# Substitutions in a minibinder against the Rop/rom protein

The target is the Rop/rom protein.

Target sequence: MNRNPPYTEASVTKQEKTALNMARFIRSQTLTLLEKLNELDADEQADICESLHDHADELYRSCLARFGDDGENL

Starting binder sequence: MSEIKEELAKLAKLEVMFWSRKIDKARKHIPLSKEEIEEILESKLEEFKKDQRSFLKDNGVDEDEIDEYDEIITTEANKEMAKYLKKLD

Predicted starting complex, target first:
């Protein structure tokens, strides 16, 4: 919970980990949405969502490369 | 059943379905053999597994447990890939 006493490298690492988790969540949600749009035969919306997922995936990978010091595998 | 295991199995399925969608679009313009399609899906699966392994490590998950999750991902992805590849016949 409170792993954020002084402004330190550990505090920055926690914020970076939060951003990675958020990016990962957004990436996964665009996949779920795409599946739903496909079920609805919403082709135009599905095409947009596919592109959105491409960008969410790219963002997540970029965040991994920048913030993921101990788990980086690009 | 583990919530994480269910989530990873679902994500593995969705990943394969996503790449299958992209392959379907590409096939309208580029002739791709069944073997080439399988290679693409395997390559994307390996990338996905690397990303999940890194995420699990970063969240303190034990290596033995990570290997178990990797097997779940592989099993679910292979099942979905087999479904897609059979559809191409």
């Amino acid at each position: 919970m409170n792993r954020n006493p002084p402004y330190t490298e550990a505090s920055v690492t926690k914020q970076e980990k939060t951003a990675l988790n958020m990016a990962r969540f957004i990436r996964s949600q665009t996949l779920t949405l795409l599946e739903k749009l496909n079920e609805l035969d919403a082709d135009e919306q599905a095409d947009i969502c596919e592109s959105l997922h491409d960008h969410a995936d790219e963002l997540y990978r970029s965040c991994l490369a920048r913030f993921g010091d101990d788990g980086e595998n690009l | 059943m583990s919530e994480i295991k269910e989530e990873l199995a679902k994500l593995a399925k969705l990943e394969v379905m996503f790449w299958s969608r992209k392959i379907d679009k590409a096939r309208k313009h580029i002739p791709l053999s069944k073997e080439e399609i399988e290679e693409i899906l395997e390559s994307k699966l390996e990338e996905f597994k690397k990303d999940q392994r890194s995420f699990l490590k970063d969240n303190g998950v034990d290596e033995d447990e990570i290997d178990e999750y990797d097997e779940i991902i592989t099993t679910e992805a292979n099942k979905e890939m087999a479904k897609y590849l059979k559809k191409l016949d």

All structures are computer models, and all effects on binding are predicted from them rather than measured.

## The first helix and the target surface around Glu50

If the binder is given R21Y, it will likely bind the target worse than the starting design does. Arg21, on the binder's first helix, forms salt bridges with the target's Asp47 and Glu50, hydrogen-bonds to its Asn38, and lies against its Leu34 and Ala46. Tyrosine rests on the target's Leu34 and Glu50 but makes none of these polar links, which probably accounts for the decline. The starting design stays the running best.

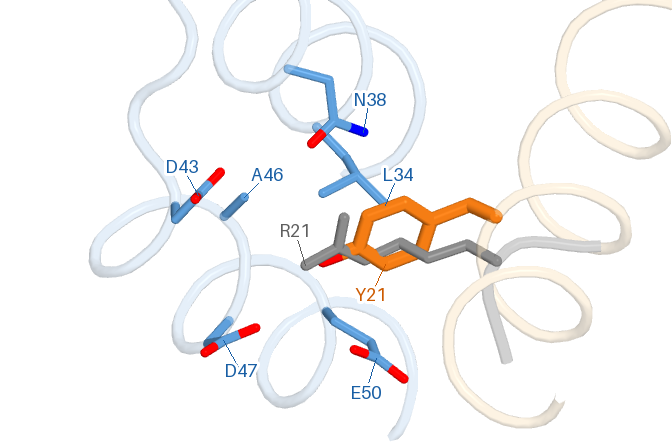
R21Y is shown with the old side chain in gray, the new one in orange, and target residues, including Asn38, Asp47 and Glu50, in blue. Throughout, dashed lines are the polar contacts of just the one model drawn; a bond that most other predictions lack is treated as absent in the text.

F18W in the binder is expected to leave affinity for the target about the same. Phe18, a turn earlier on the helix, sits against the target's Leu31, Leu34, Glu50 and His53. Of these, tryptophan keeps Leu31 and His53, and it also reaches the target's Asp57 and hydrogen-bonds to its Asp54. Binder Met17 gains contact with target Glu35, but binder Arg21 loses its salt bridge to target Asp47, and binder Lys22 no longer lies against target Glu50. Gains and losses appear to cancel, and the substitution is not kept.

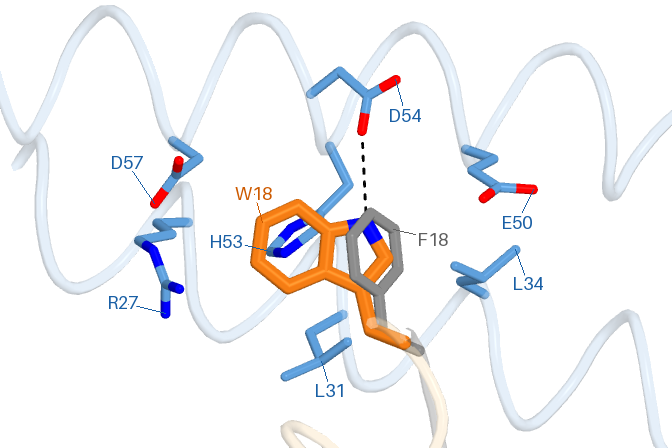
F18W is shown with target residues including Leu31, His53, Asp54 and Asp57.

Where K25L is made, the binder's predicted affinity drops sharply. Lys25, further along the first helix, pairs with the target's Asp47 and Glu50. Leucine cannot be placed reliably in the model, so its contacts are unknown. A plausible cause of the drop is that a nonpolar side chain offers these carboxylates no countercharge.

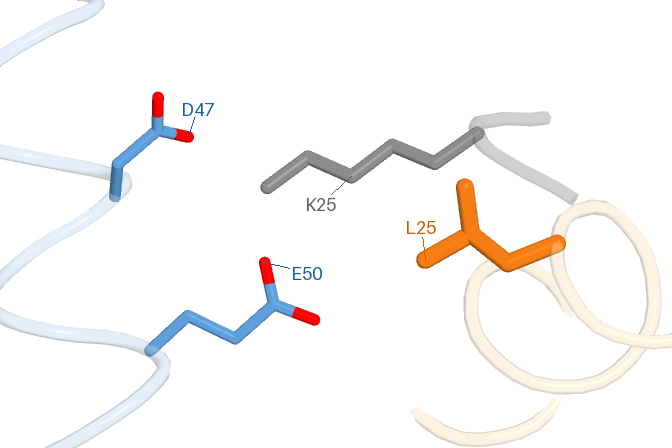
K25L is shown beside the target's Asp47 and Glu50.

The prediction for F18R gives its effect on binding as unfavorable. The mutant lacks the aromatic ring that covers the target's Leu31, Leu34, Glu50 and His53, and the position of the arginine is uncertain. Despite the acidic target residues nearby, a flexible, charged side chain may be a poor match for this partly hydrophobic patch.

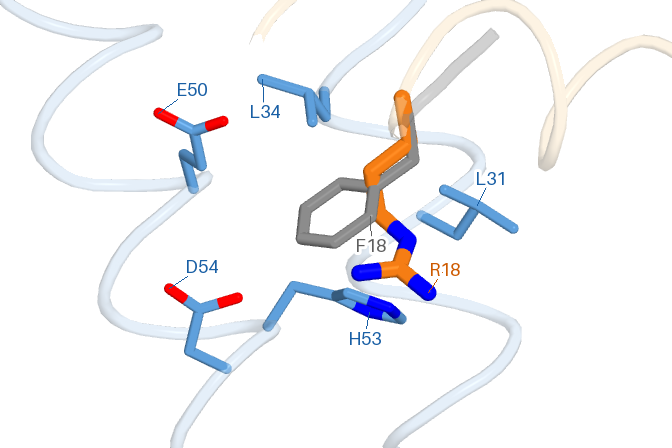
F18R is shown with the target's Leu31, Leu34, Glu50, His53 and Asp54.

## The target surface from Arg27 to Asp54

In silico, the F48W mutant's affinity is on par with the running best. Phe48, on the binder's second helix, has no consistent contact with the target, and tryptophan only grazes the target's Arg27. The larger ring seems to add too little contact to matter, and phenylalanine stays.

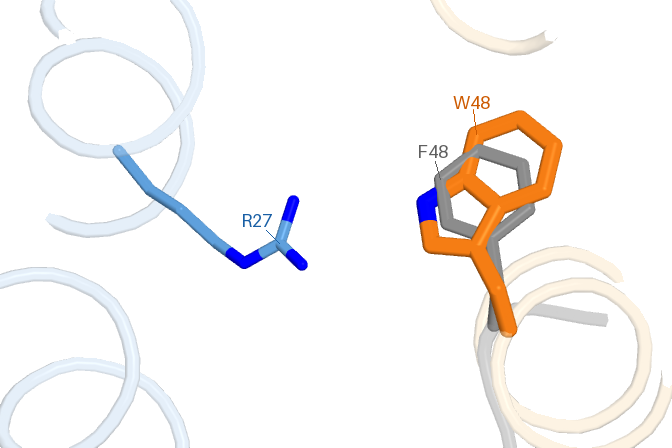
F48W is shown with the target's Arg27.

If the binder is given F18Y, it is predicted to bind the target far better. Like phenylalanine, tyrosine lies against the target's Leu31, Glu50 and His53, and its hydroxyl adds a hydrogen bond to the target's Asp54. The ring no longer contacts target Leu34, but the neighboring binder Met17 now settles against both that leucine and target Glu35.

The hydrogen bond is probably not the whole explanation, because tryptophan also bonds to target Asp54 with no net benefit. Tyrosine appears to add the bond while preserving the ring's contact with target Glu50 and the surrounding charge pairs. F18Y is carried forward, and this mutant becomes the running best.

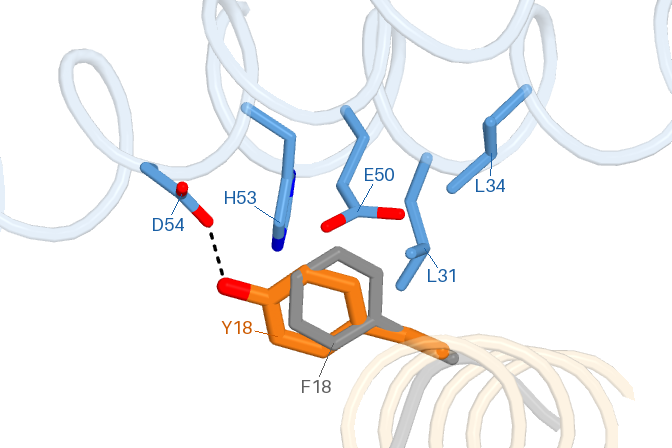
F18Y is shown with the target's Leu31, Leu34, Glu50, His53 and Asp54.

K22S in the binder is expected to lower affinity for the target substantially. Lys22, a turn beyond Tyr18 on the first helix, runs along the target's Glu50 and forms salt bridges with its Glu50 and Asp54. Serine makes only glancing contact with that glutamate, and presumably lacks both the reach and the charge to engage the pair.

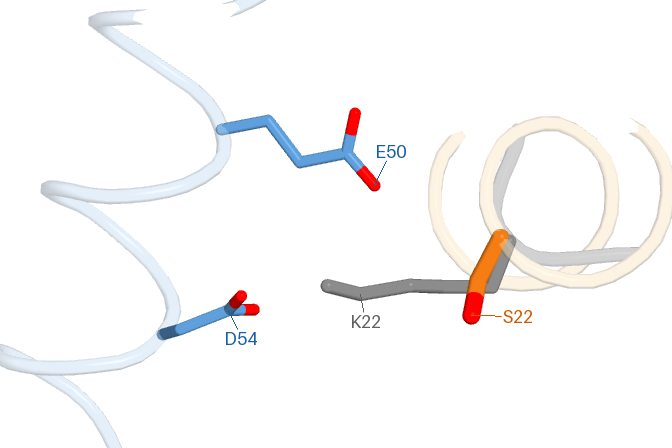
K22S is shown beside the target's Glu50 and Asp54.

## The edges of the interface

Where K10N is made, the binder's computed affinity is essentially preserved. Lys10, early in the first helix, only brushes the target's Glu35, and asparagine makes no lasting contact. This lysine seems to contribute little, so there is little to lose. The running best is unchanged.

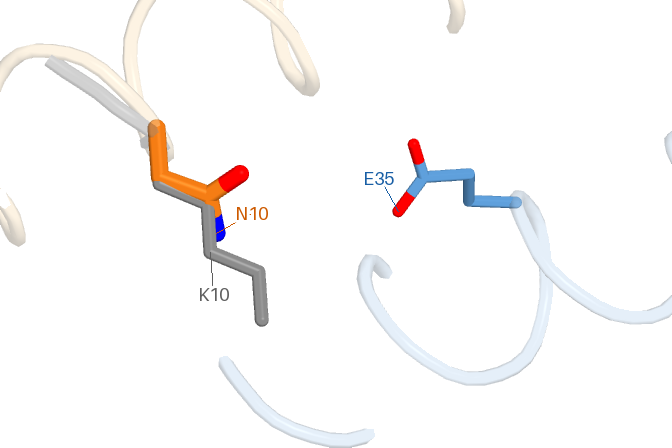
K10N is shown with the target's Glu35.

The predicted effect of D58Q on binding is roughly null. Asp58, near the end of the binder's second helix, has no stable contact with the target, whereas glutamine reaches Gly68 in a target loop. Binder Asp51 trades its salt bridge with target Arg61 for packing against that arginine and target Leu64. At target Glu50, binder Arg21 gains packing and binder Lys25 loses it. These exchanges may offset one another, and the substitution is not kept.

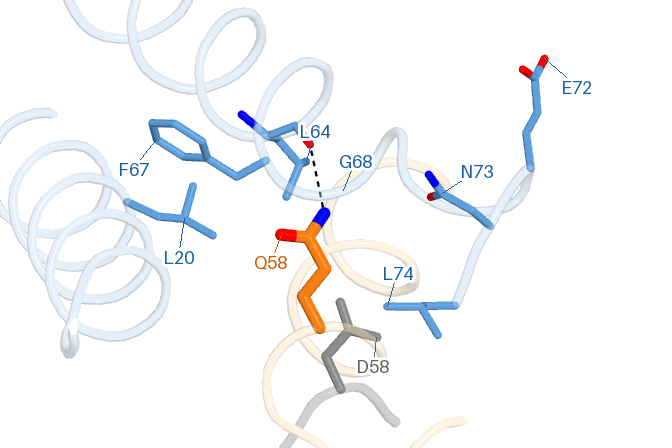
D58Q is shown with target residues including Leu20, Leu64, Phe67 and Gly68.

In silico, the G60V mutant's affinity is about level with the running best. Position 60 lies in a binder loop, where neither glycine nor valine engages the target consistently. The added hydrophobic group apparently finds no partner, and glycine is retained.

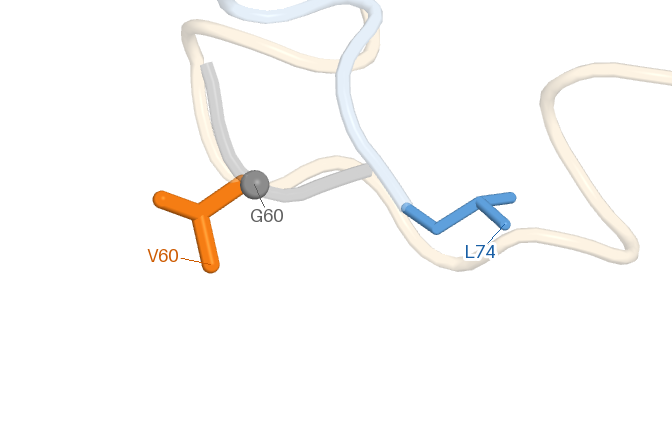
G60V is shown with the target's Leu74.

## The target helix bearing Arg24, Arg27 and Leu34

If the binder is given E15Y, it will likely bind the target worse. Glu15, on the first helix, forms a salt bridge with the target's Arg27 and lies against its Leu31. Tyrosine loses the bridge and only skims the leucine.

Nearby contacts also shift. Binder Tyr18 gains target Leu34, and binder Arg21 gains a bridge to target Asp43 and packing against target Glu50. However, binder Met17 leaves target Leu34 and Glu35, and binder Lys25 no longer lies along target Glu50. The losses probably outweigh the gains, suggesting that an acid suits the position facing the target's Arg27.

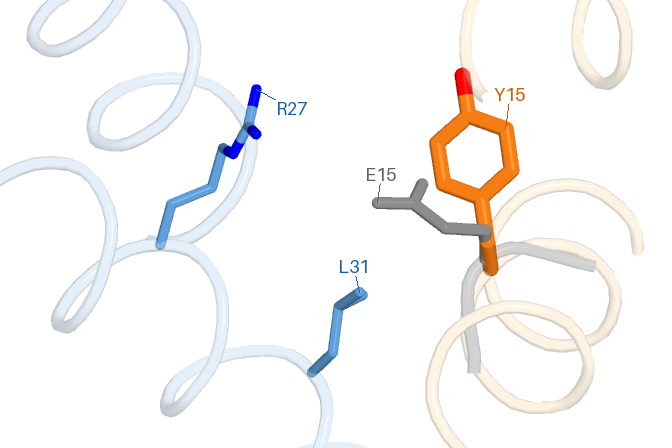
E15Y is shown with the target's Arg27 and Leu31.

F55Y in the binder is expected to leave affinity for the target largely intact. At this second-helix position, either ring rests against the target's Arg24. The added hydroxyl makes no hydrogen bond to the target, which may be why it brings no benefit here. Phe55 is retained.

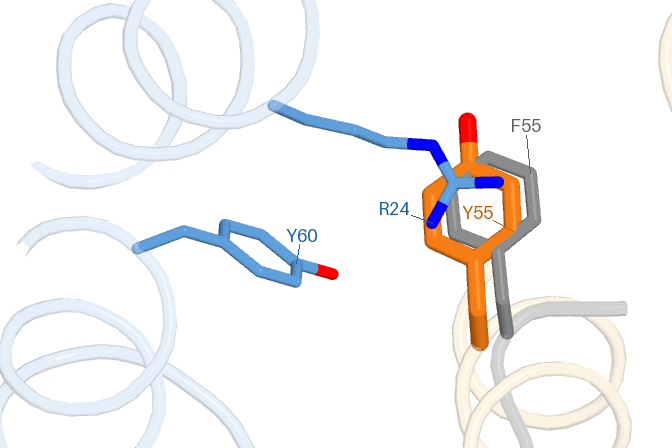
F55Y is shown with the target's Arg24 and Tyr60.

Where M17T is made, the binder's modelled affinity falls steeply. In the running best, Met17 extends from the first helix across the target's Leu34 and Glu35, whereas threonine scarcely reaches the glutamate. Binder Tyr18 also loses contact with target Glu50, and binder Arg21 with target Leu34 and Ala46. The long, flexible methionine thus appears both to cover the target and to support its neighbors in a way that a short, branched side chain cannot.

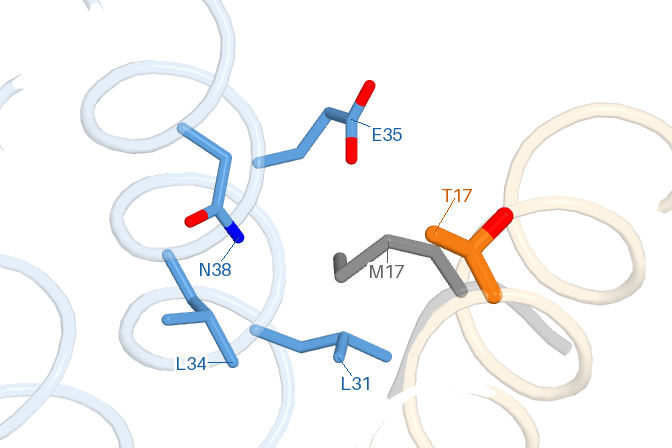
M17T is shown with the target's Leu31, Leu34, Glu35 and Asn38.

## The target's Glu50–Asp54 pair and the loop at Gly68

The prediction for K22E gives its effect on binding as strongly unfavorable. The substitution reverses the charge of the binder lysine that bridges the target's Glu50 and Asp54. The model gives no dependable placement for the glutamate, but lost salt bridges and repulsion between carboxylates are a likely explanation.

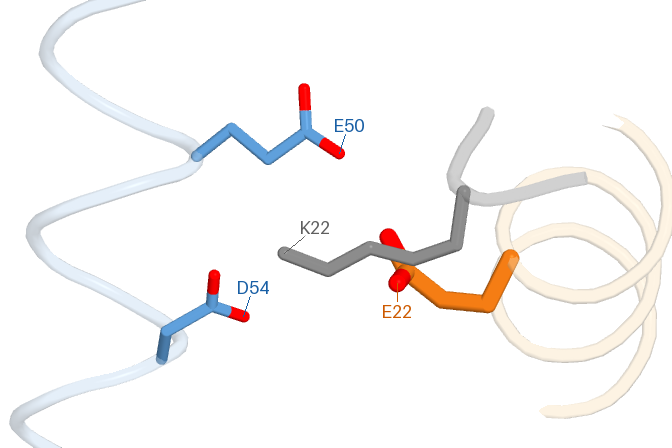
K22E is shown beside the target's Glu50 and Asp54.

In silico, the D58T mutant's affinity improves over the running best. Where aspartate holds no steady contact, threonine fits against the target's Leu20 and Gly68 and hydrogen-bonds to the backbone of its Asp69. More of the second helix engages as well: binder Asp51 and Ser54 meet target Leu64, and binder Phe55 meets target Leu20. Binder Lys25 loses its packing against target Glu50 but keeps the salt bridge.

Removing the negative charge is unlikely to be enough, since glutamine does so without a gain. Threonine's compact pairing of a methyl and a hydroxyl probably suits a site that offers a leucine beside loop backbone. D58T joins F18Y in the new running best.

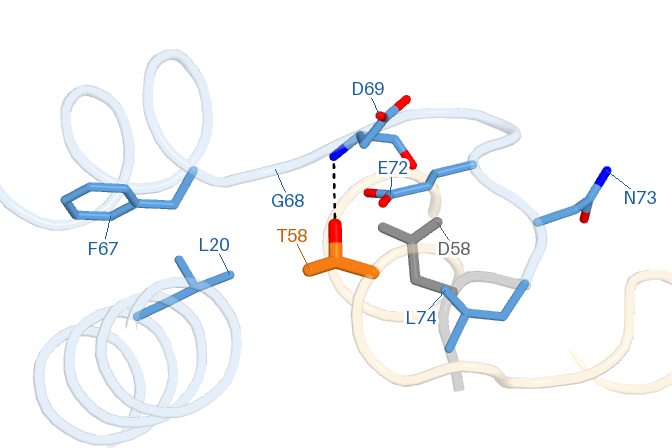
D58T is shown with target residues including Leu20, Phe67, Gly68 and Asp69.

If the binder is given K22L, it will likely bind the target worse. The salt bridges from binder Lys22 to target Glu50 and Asp54 disappear, and leucine makes no persistent contact in their place. Binder Tyr18 loses its hydrogen bond to target Asp54, and binder Met17 and Arg21 both leave target Leu34, although Arg21 gains packing against target Asn38. Together with the serine and glutamate mutants, this suggests that position 22 needs a long, positively charged side chain. Lysine is retained.

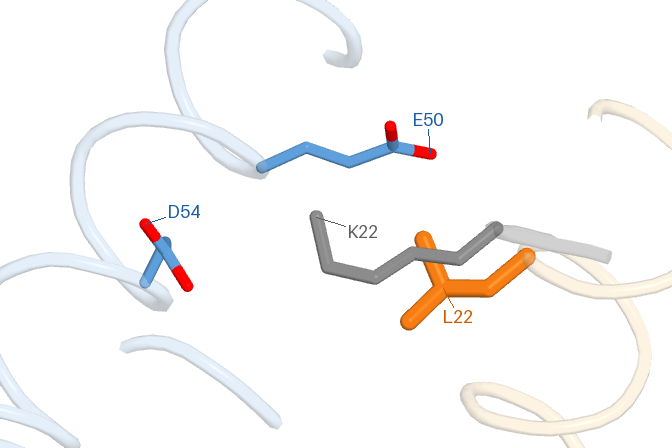
K22L is shown beside the target's Glu50 and Asp54.

## The whole interface

The best design overall carries F18Y and D58T. It is predicted to bind far better than the starting design, and its interface is modelled with confidence.

Final binder sequence: MSEIKEELAKLAKLEVMYWSRKIDKARKHIPLSKEEIEEILESKLEEFKKDQRSFLKTNGVDEDEIDEYDEIITTEANKEMAKYLKKLD

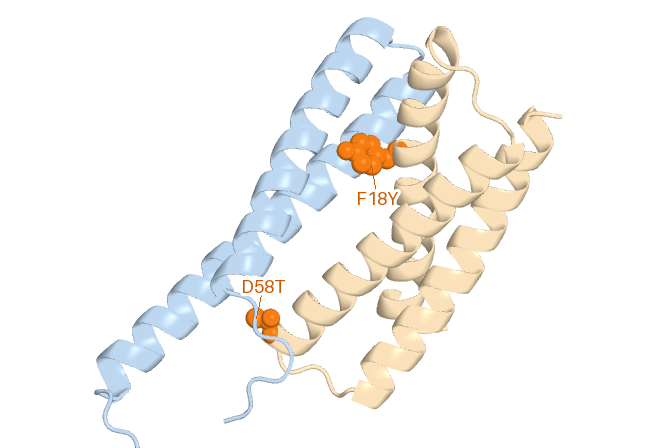
The final complex is shown with the target in pale blue, the binder in pale orange, and the side chains introduced by F18Y and D58T as orange spheres.

On the binder's first helix, the predictions favor long, basic side chains at Arg21, Lys22 and Lys25, facing the target's acidic Asp47, Glu50 and Asp54. They favor an acid at Glu15, opposite the target's Arg27. Between these charged sites, binder Leu14, Met17 and Tyr18 cover the target's Leu31 and Leu34. Methionine is preferred to threonine at position 17, and position 18 does best with tyrosine, whose ring fits the patch while its hydroxyl reaches target Asp54.

On the second helix, the predictions favor the small, hydrogen-bonding Thr58 against the target's Leu20 and loop backbone. They accept either phenylalanine or tyrosine at position 55, against target Arg24. Binder Glu47 and Asp51 also pair with target Arg61 in the model, although no mutant tests their contribution.

The predictions disfavor removing the charges at binder positions 15, 21, 22 and 25, reversing the charge at 22, shortening Met17, or placing arginine at 18. The substitutions tried at positions 10, 48 and 60, which hardly meet the target, offer no predicted gain.